# Mutating a minibinder against L-rhamnose mutarotase

The target is L-rhamnose mutarotase from Pedobacter.

Target sequence: MERLAFKMTLLPGCAVAYKKRHEQIWPEISSLLKKTGVTDYSIYLDGQTDTLFATMKIADRRMLDALAGEKVMRQWWVYMSDIVLSNADGVPVLTDLTELFHLP

Starting binder sequence: QVKFLGEEVKELKDYRVKIRIYKPKNYYLLIITYIPKDDPNFDDDNYRDAKIERKEFKSLEELEKEAEEVLNQ

Backbone model:
Amino acid sequence: MERLAFKMTLLPGCAVAYKKRHEQIWPEISSLLKKTGVTDYSIYLDGQTDTLFATMKIADRRMLDALAGEKVMRQWWVYMSDIVLSNADGVPVLTDLTELFHLP
Amino acid sequence: QVKFLGEEVKELKDYRVKIRIYKPKNYYLLIITYIPKDDPNFDDDNYRDAKIERKEFKSLEELEKEAEEVLNQ
Repeated sequence: MERLAFKMTLLPGCAVAYKKRHEQIWPEISSLLKKTGVTDYSIYLDGQTDTLFATMKIADRRMLDALAGEKVMRQWWVYMSDIVLSNADGVPVLTDLTELFHLP
Repeated sequence: QVKFLGEEVKELKDYRVKIRIYKPKNYYLLIITYIPKDDPNFDDDNYRDAKIERKEFKSLEELEKEAEEVLNQ
């Protein structure tokens, strides 16, 4: 089980929409994340910088490449791309974060 | 740091067009959202069936020309 952290950029003024869309996450997306072995998935916003910080556990980080190949995952990213800074294909701009400390 | 530069909304026959303009670090970002009026979440930022177009520009002038074309359709 690997611990991952990464950051994304929320477009200004979009925090309410971002939260609401995740509260109403598509059942297909939550099922896909569970099937892929994602657990403890949390997303935090620094409202001063519009930075989204995400943490998760995953059985094998190479399974993230499998997520990128799933049609419904790409549809979700495109759907979110009007409120999250994204690449031309709709995938969010992600920056991996380095874990410096973990207290089990 | 992305800056918000402005928003325009136009109501068309079958959908709403939302134009939002942002400034990321090195370019201008135009986001065009076509929200069908029959979307179950039409009056909510949680719409599901919208078509979203994203375009990057080196100048605000070029972006504004594209935005005007979209709004004048």

All structures and binding outcomes here are computational estimates, and none has been measured.

## D44T and R48K

Binder loop residues D44 and R48 form salt bridges with the target's K20 and E28, respectively, and R48 also lies against target W26. Mutating both leaves predicted affinity about level, so the starting design remains the parent. T44 only grazes target A17, K48 finds no stable partner, and the binder's R20 loses its salt bridge and hydrogen bond to target D82. These charge pairs appear dispensable, perhaps because water competes for them.

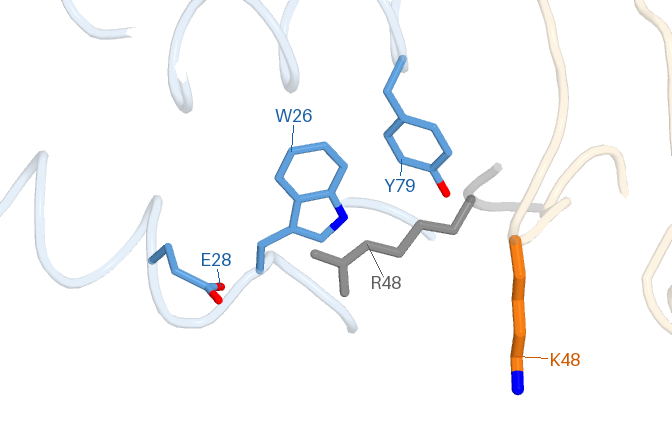
R48K near target W26, E28 and Y79, with the old side chain gray, the new one orange and target residues blue. Only one of the repeated predictions is pictured each time, with dashes for its possible hydrogen bonds; the text follows the consensus of the predictions, so the two can differ.

## V2Y and F4V

The binder's V2, in the N-terminal loop, and F4, on the first strand, both rest on target P12. In this mutant, predicted recognition of the target is far poorer. V4 still meets P12, and Y2 extends to target L11 and L85, so these contacts do not explain the loss. Tyrosine may fit awkwardly, or the binder may miss its phenylalanine ring.

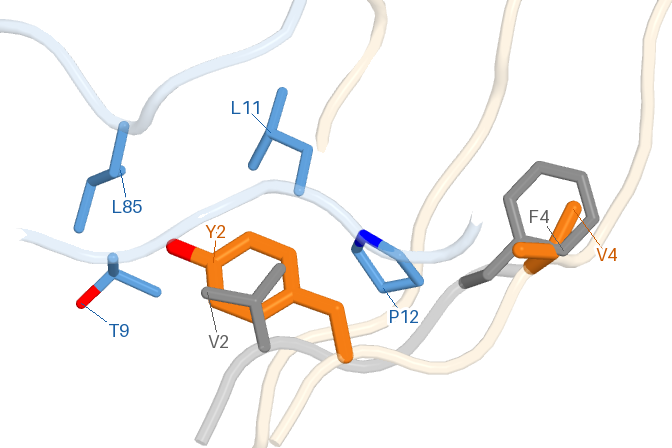
V2Y and F4V with target T9, L11, P12 and L85.

## V2A and I31M

V2 touches target P12, while I31, on the binder's third strand, sits against target D82. Introduce both mutations and you get a large decline in predicted binding. A2 merely brushes target T9, L11 and P12, whereas M31 keeps the D82 contact. Alanine probably buries too little surface, though flexible methionine could also contribute.

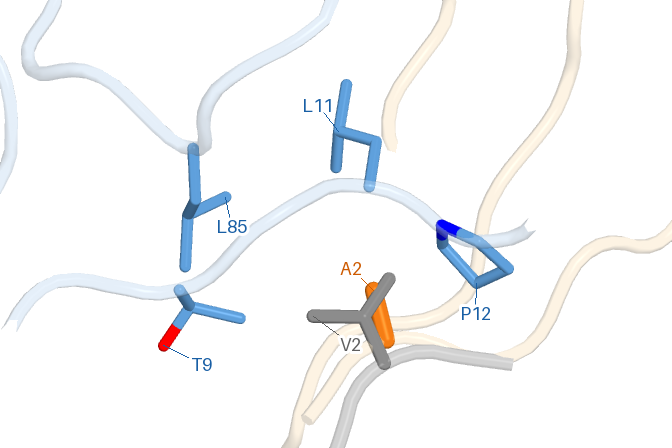
V2A with target T9, L11, P12 and L85.

## K3I and R54K

Binder K3 hardly reaches target P12. R54, on the fourth strand, leans on target S81 and hydrogen-bonds to the backbone of A88. Predicted affinity is essentially unchanged, and the parent stays. I3 remains peripheral, while K54 keeps the S81 contact and bonds to target S86 and the N87 backbone. Another long, positively charged donor seems able to serve this loop.

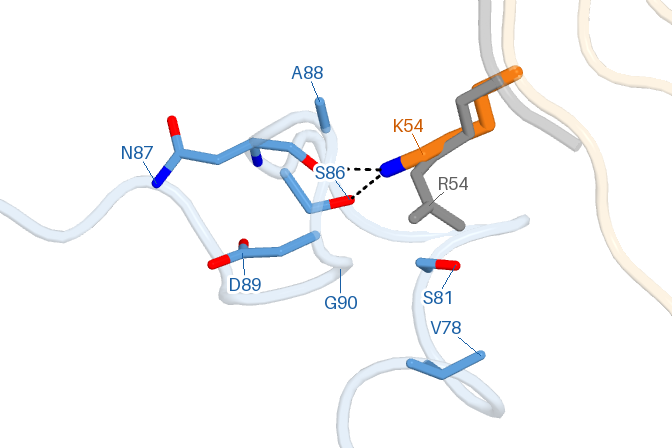
R54K beside target S81, S86, N87 and A88.

## V2T and R48Q

These mutations replace the binder's valine on target P12 and its arginine beside target W26 and E28. The mutant is predicted to recognize the target less well. T2 still touches P12, Q48 has no lasting contact, and binder R20 loses its polar links to target D82. The first mutant tolerated similar losses at 48 and 20, so I suspect the hydroxyl that threonine brings to a largely nonpolar patch.

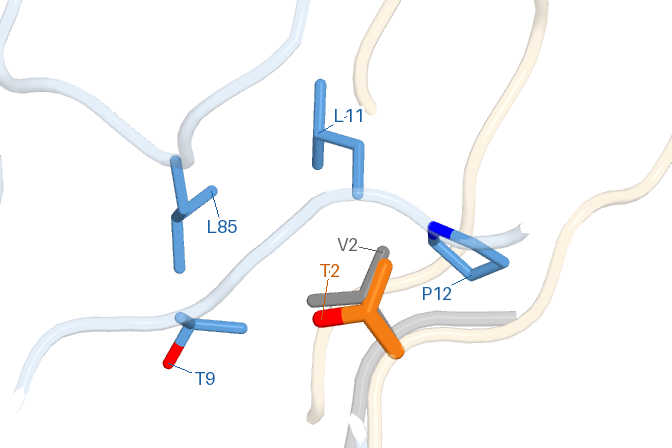
V2T with target T9, L11, P12 and L85.

## V2I and I35V

Binder V2 contacts only target P12, and I35, on the third strand, has no consistent target contact. Make these changes and predicted binding improves, so this mutant becomes the parent. I2 spans target T9, L11, P12 and L85, while V35 stays off the interface. The extra hydrocarbon probably fills the patch better, although V2I is not tested alone. The gain comes even though binder R20 loses its bonds to target D82, and binder N46 its bond to target Y79.

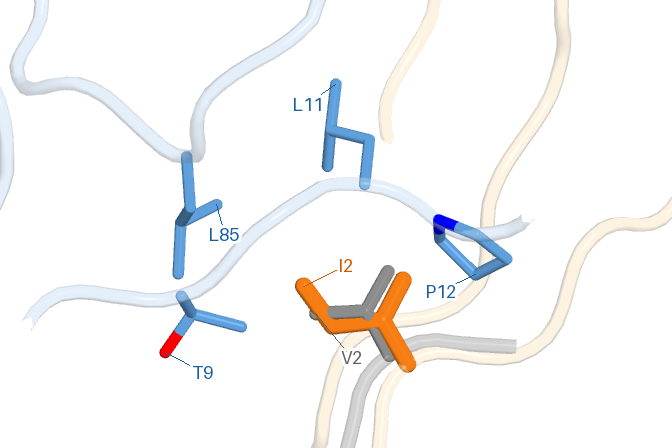
V2I with target T9, L11, P12 and L85.

## Q1M and N46V

In the new parent, Q1 touches target T49 and hydrogen-bonds to the backbone of target Q48. Loop residue N46 lies against target K20 and bonds to Q24. Predicted affinity holds about even, and neither mutation is kept. M1 and V46 retain the T49 and K20 contacts but lose the hydrogen bonds, and binder D44's salt bridge also goes. Those polar links seem to add little.

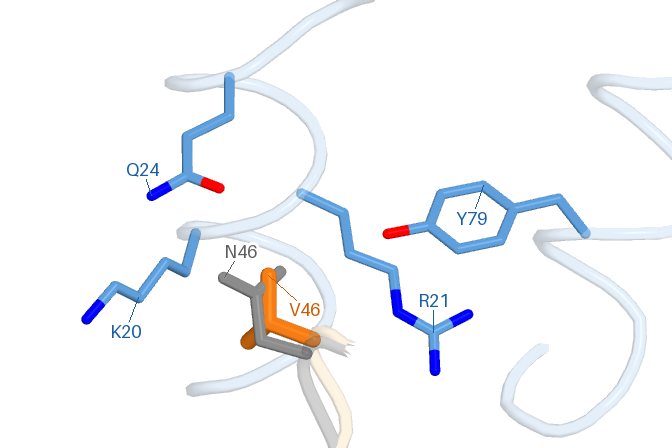
N46V among target K20, R21, Q24 and Y79.

## Q1I and D44N

Binder Q1 contacts target Q48 and T49, and D44 pairs with target K20. Modelled recognition is intact in this mutant, and the parent is unchanged. I1 makes no persistent contact and N44 only skims target A17, further evidence that neither the first residue nor this salt bridge is essential.

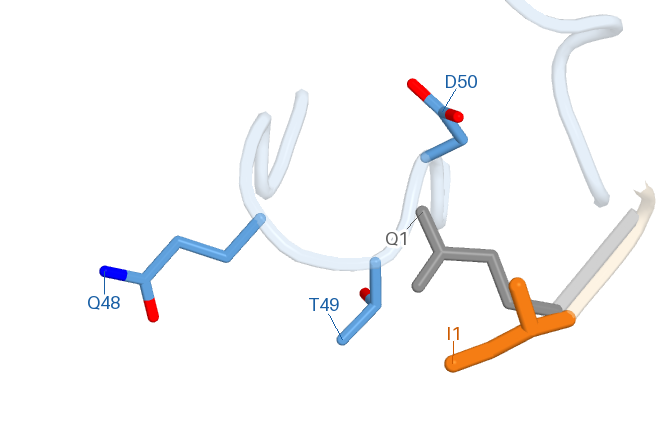
Q1I near target Q48, T49 and D50.

## D45L and N46D

The binder's D45 hydrogen-bonds through its backbone to target R21, and N46 meets target K20 and Q24. Together the mutations bring a decline in predicted binding. L45 preserves the backbone bond, while D46 gives up Q24 and takes over the K20 salt bridge from binder D44. That exchange may gain nothing, and aspartate at 45 may help shape the loop in a way leucine cannot.

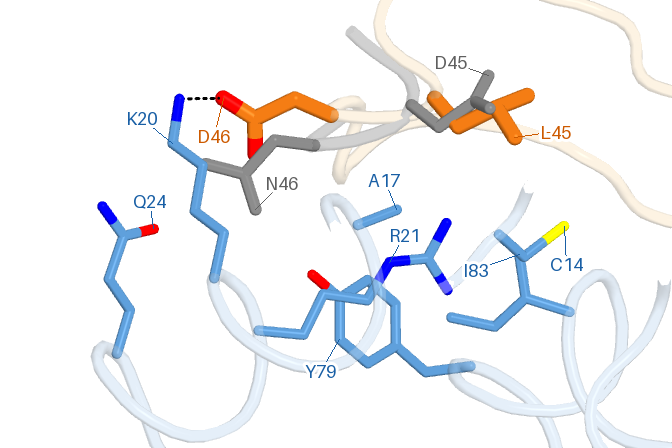
D45L and N46D near target A17, K20, R21 and Q24.

## I2G and R54Q

I2 covers the target's patch around P12. In this parent, R54 lies against target S81 and hydrogen-bonds to it and to the N87 and A88 backbone. Predicted affinity falls sharply. G2 scarcely meets P12, Q54 keeps only a bond to the S81 backbone, and binder Y47 loses its backbone bond to target Y79. Both shortened residues lose reach, and either could account for the drop.

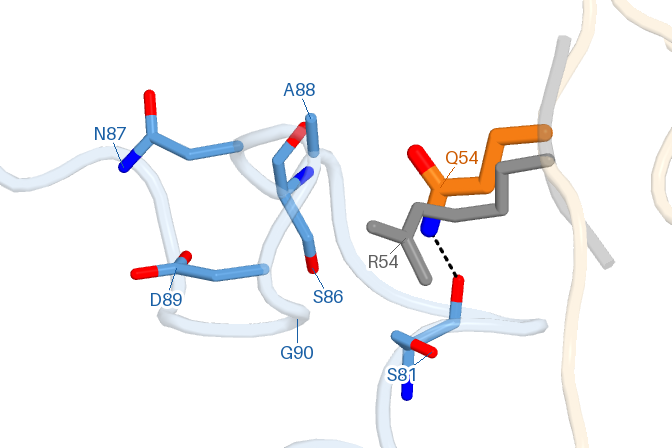
R54Q beside target S81, N87 and A88.

## Y22V and Y47K

Y22, on the binder's second strand, rests on target L11 and P12. Loop residue Y47 lies against target D82 and hydrogen-bonds to it, while its backbone bonds to target Y79. Recognition is predicted to be much poorer. V22 and K47 make only glancing contact with P12 and Y79, respectively. Lysine does not pair with D82, suggesting that opposite charge is no substitute for a well-placed ring, though the loss of Y22 may matter as much.

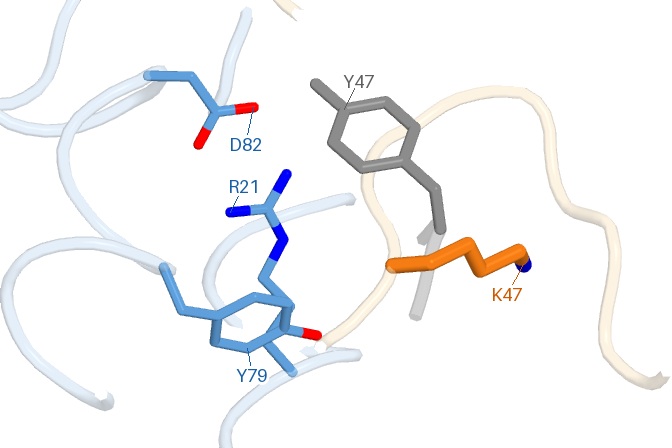
Y47K with target R21, Y79 and D82.

## P24L and R48K

Neither the binder's P24, on the second strand, nor its R48 contacts the target consistently in this parent. Mutate both and you get better predicted binding, making this the new parent. L24 settles against target L85, and K48 hydrogen-bonds to target Q24. Leucine plausibly extends the hydrophobic contact that I2 makes with L85. R48K brought no gain alongside D44T earlier, which points toward P24L, but the different backgrounds leave the credit uncertain.

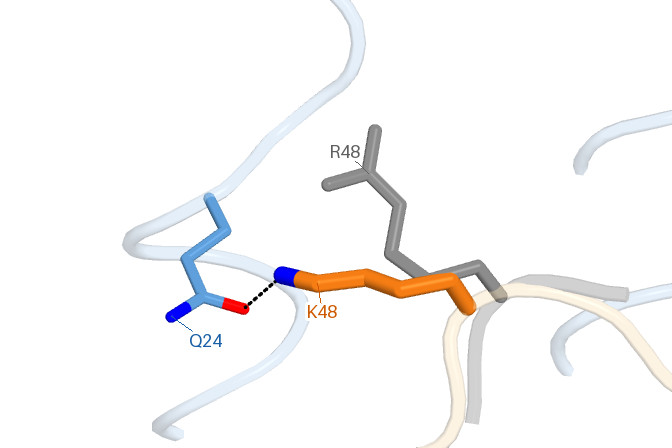
R48K with target Q24.

## I2E and R20K

Binder I2 sits on target T9, L11, P12 and L85, while R20, on the second strand, now just brushes target C14. The result is a large loss of predicted affinity. E2 hardly touches P12, the binder's K20 has no regular partner, and its L24 comes off target L85. The likely cause is the cost of burying a carboxylate against hydrophobic residues.

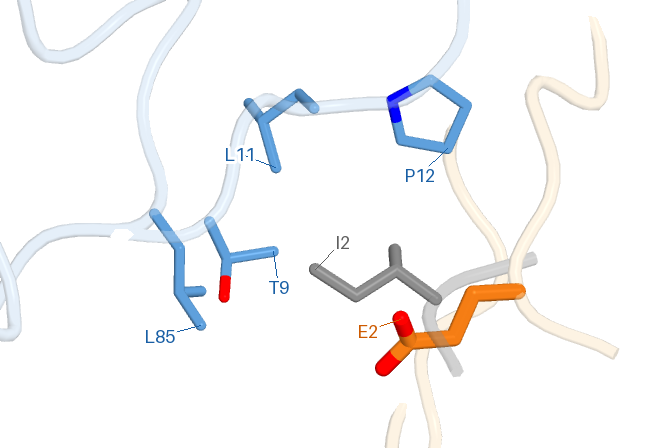
I2E with target T9, L11, P12 and L85.

## D45M and R54D

The binder's D45 makes its backbone bond to target R21, and R54 engages target S81, N87 and A88. Predicted recognition is far worse. The mutant cannot be placed reliably on the target, so there are no new contacts to read. Short, negative aspartate should be a poor partner for backbone carbonyls and nearby target D89, but D45M may share the blame.

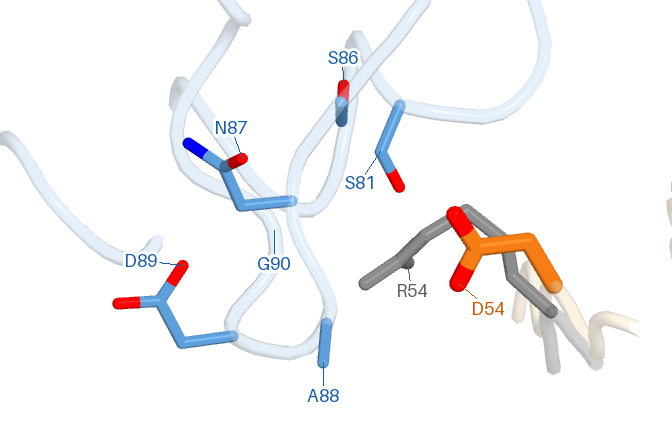
R54D laid onto the parent's pose, near target S81, N87, A88 and D89.

## I52Q and R54Q

On the binder's fourth strand, I52 lies against target Y79 and D82, and R54 reaches from target S81 to N87 and A88. Put glutamine at both positions and predicted binding declines steeply. Q52 hydrogen-bonds to S81, D82 and the Y79 backbone, while Q54 bonds only to S81. The new bonds apparently cannot repay the loss of isoleucine's nonpolar surface, arginine's reach, or both.

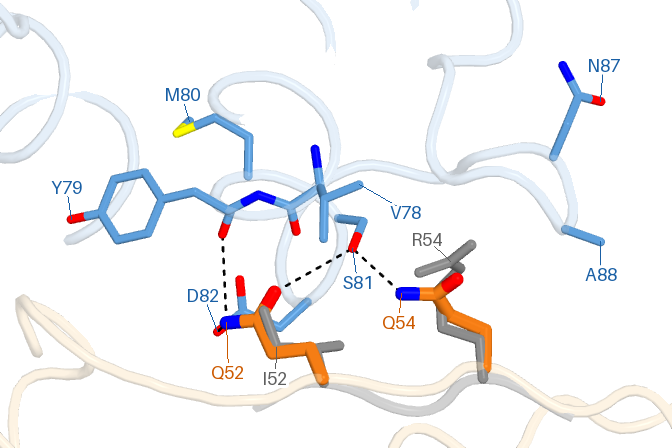
I52Q and R54Q with target Y79, S81, D82, N87 and A88.

## I31M and D44L

Binder I31 touches target D82, and D44 pairs with target K20. Predicted affinity drops heavily. M31 still meets D82 and L44 leaves the interface. Binder Y47 loses its bond to target R21 and its close fit against D82, and K48 lets go of target Q24. Since the salt bridge was expendable earlier, I suspect that methionine crowds its neighbors or that leucine disturbs the loop.

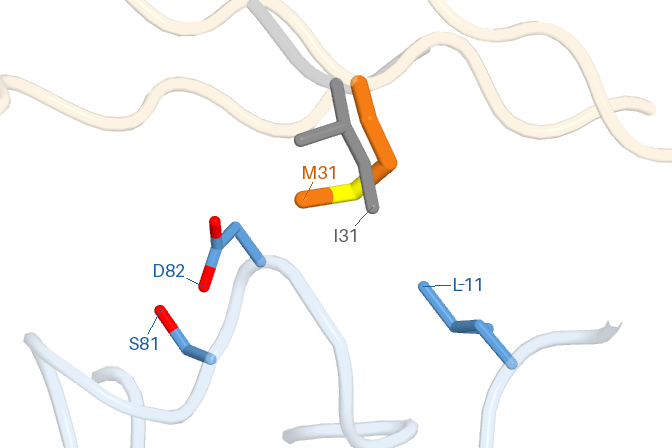
I31M with target L11, S81 and D82.

## D44E and D45Q

The parent's adjacent aspartates engage target K20 by salt bridge and R21 through the backbone. This mutant is predicted to recognize the target far less well. E44 keeps its charge but only grazes target A17 and K20, and Q45 retains the backbone bond. Binder Y47 loses its bonds to target R21 and Y79, suggesting that longer side chains here shift the loop.

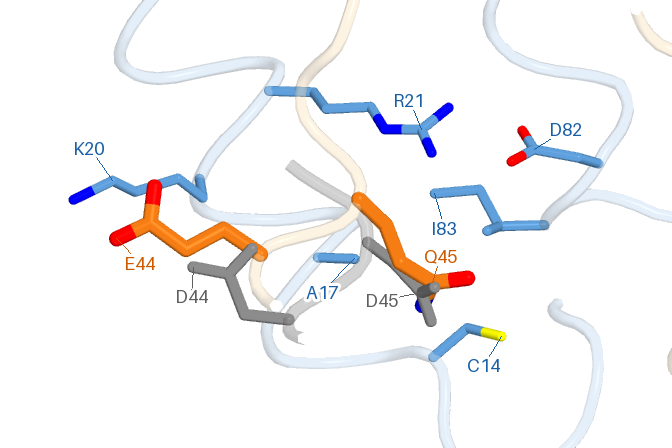
D44E and D45Q near target A17, K20, R21 and D82.

## What the target wants

The best design carries V2I, I35V, P24L and R48K. Its interface is modelled with confidence, and it is predicted to bind far better than the starting design.

Final binder sequence: QIKFLGEEVKELKDYRVKIRIYKLKNYYLLIITYVPKDDPNFDDDNYKDAKIERKEFKSLEELEKEAEEVLNQ

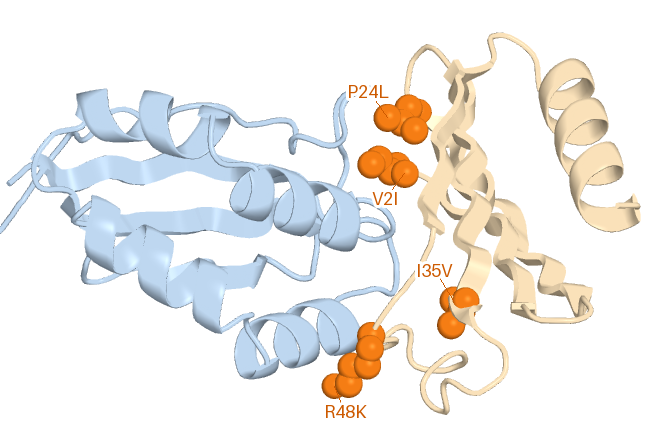
The final complex, with the target pale blue, the binder pale orange and side chains that differ from the start as orange spheres.

Because every mutant carries paired changes, preferences at single positions are inferences. The predictions favor hydrophobic cover for the target's T9, L11, P12 and L85, supplied by binder I2, Y22 and L24. At position 2, isoleucine fares best, while tiny, polar, charged and aromatic replacements all appear in poorer mutants. F4 is also worth keeping.

Around target Y79 and D82, the predictions favor isoleucine at binder positions 31 and 52 and tyrosine at 47. Position 54 appears to need a long, positive donor, arginine or lysine, that reaches past target S81 to the loop around N87. Glutamine and aspartate there are best avoided.

Facing target K20 and R21, the predictions favor aspartate at binder position 45 and a short polar residue at 44, with longer side chains disfavored at both. Binder positions 1, 3 and 46 tolerate some change, and K48 offers a hydrogen bond to target Q24. Overall, the models favor snug nonpolar contact and a well-seated Y47 over additional salt bridges.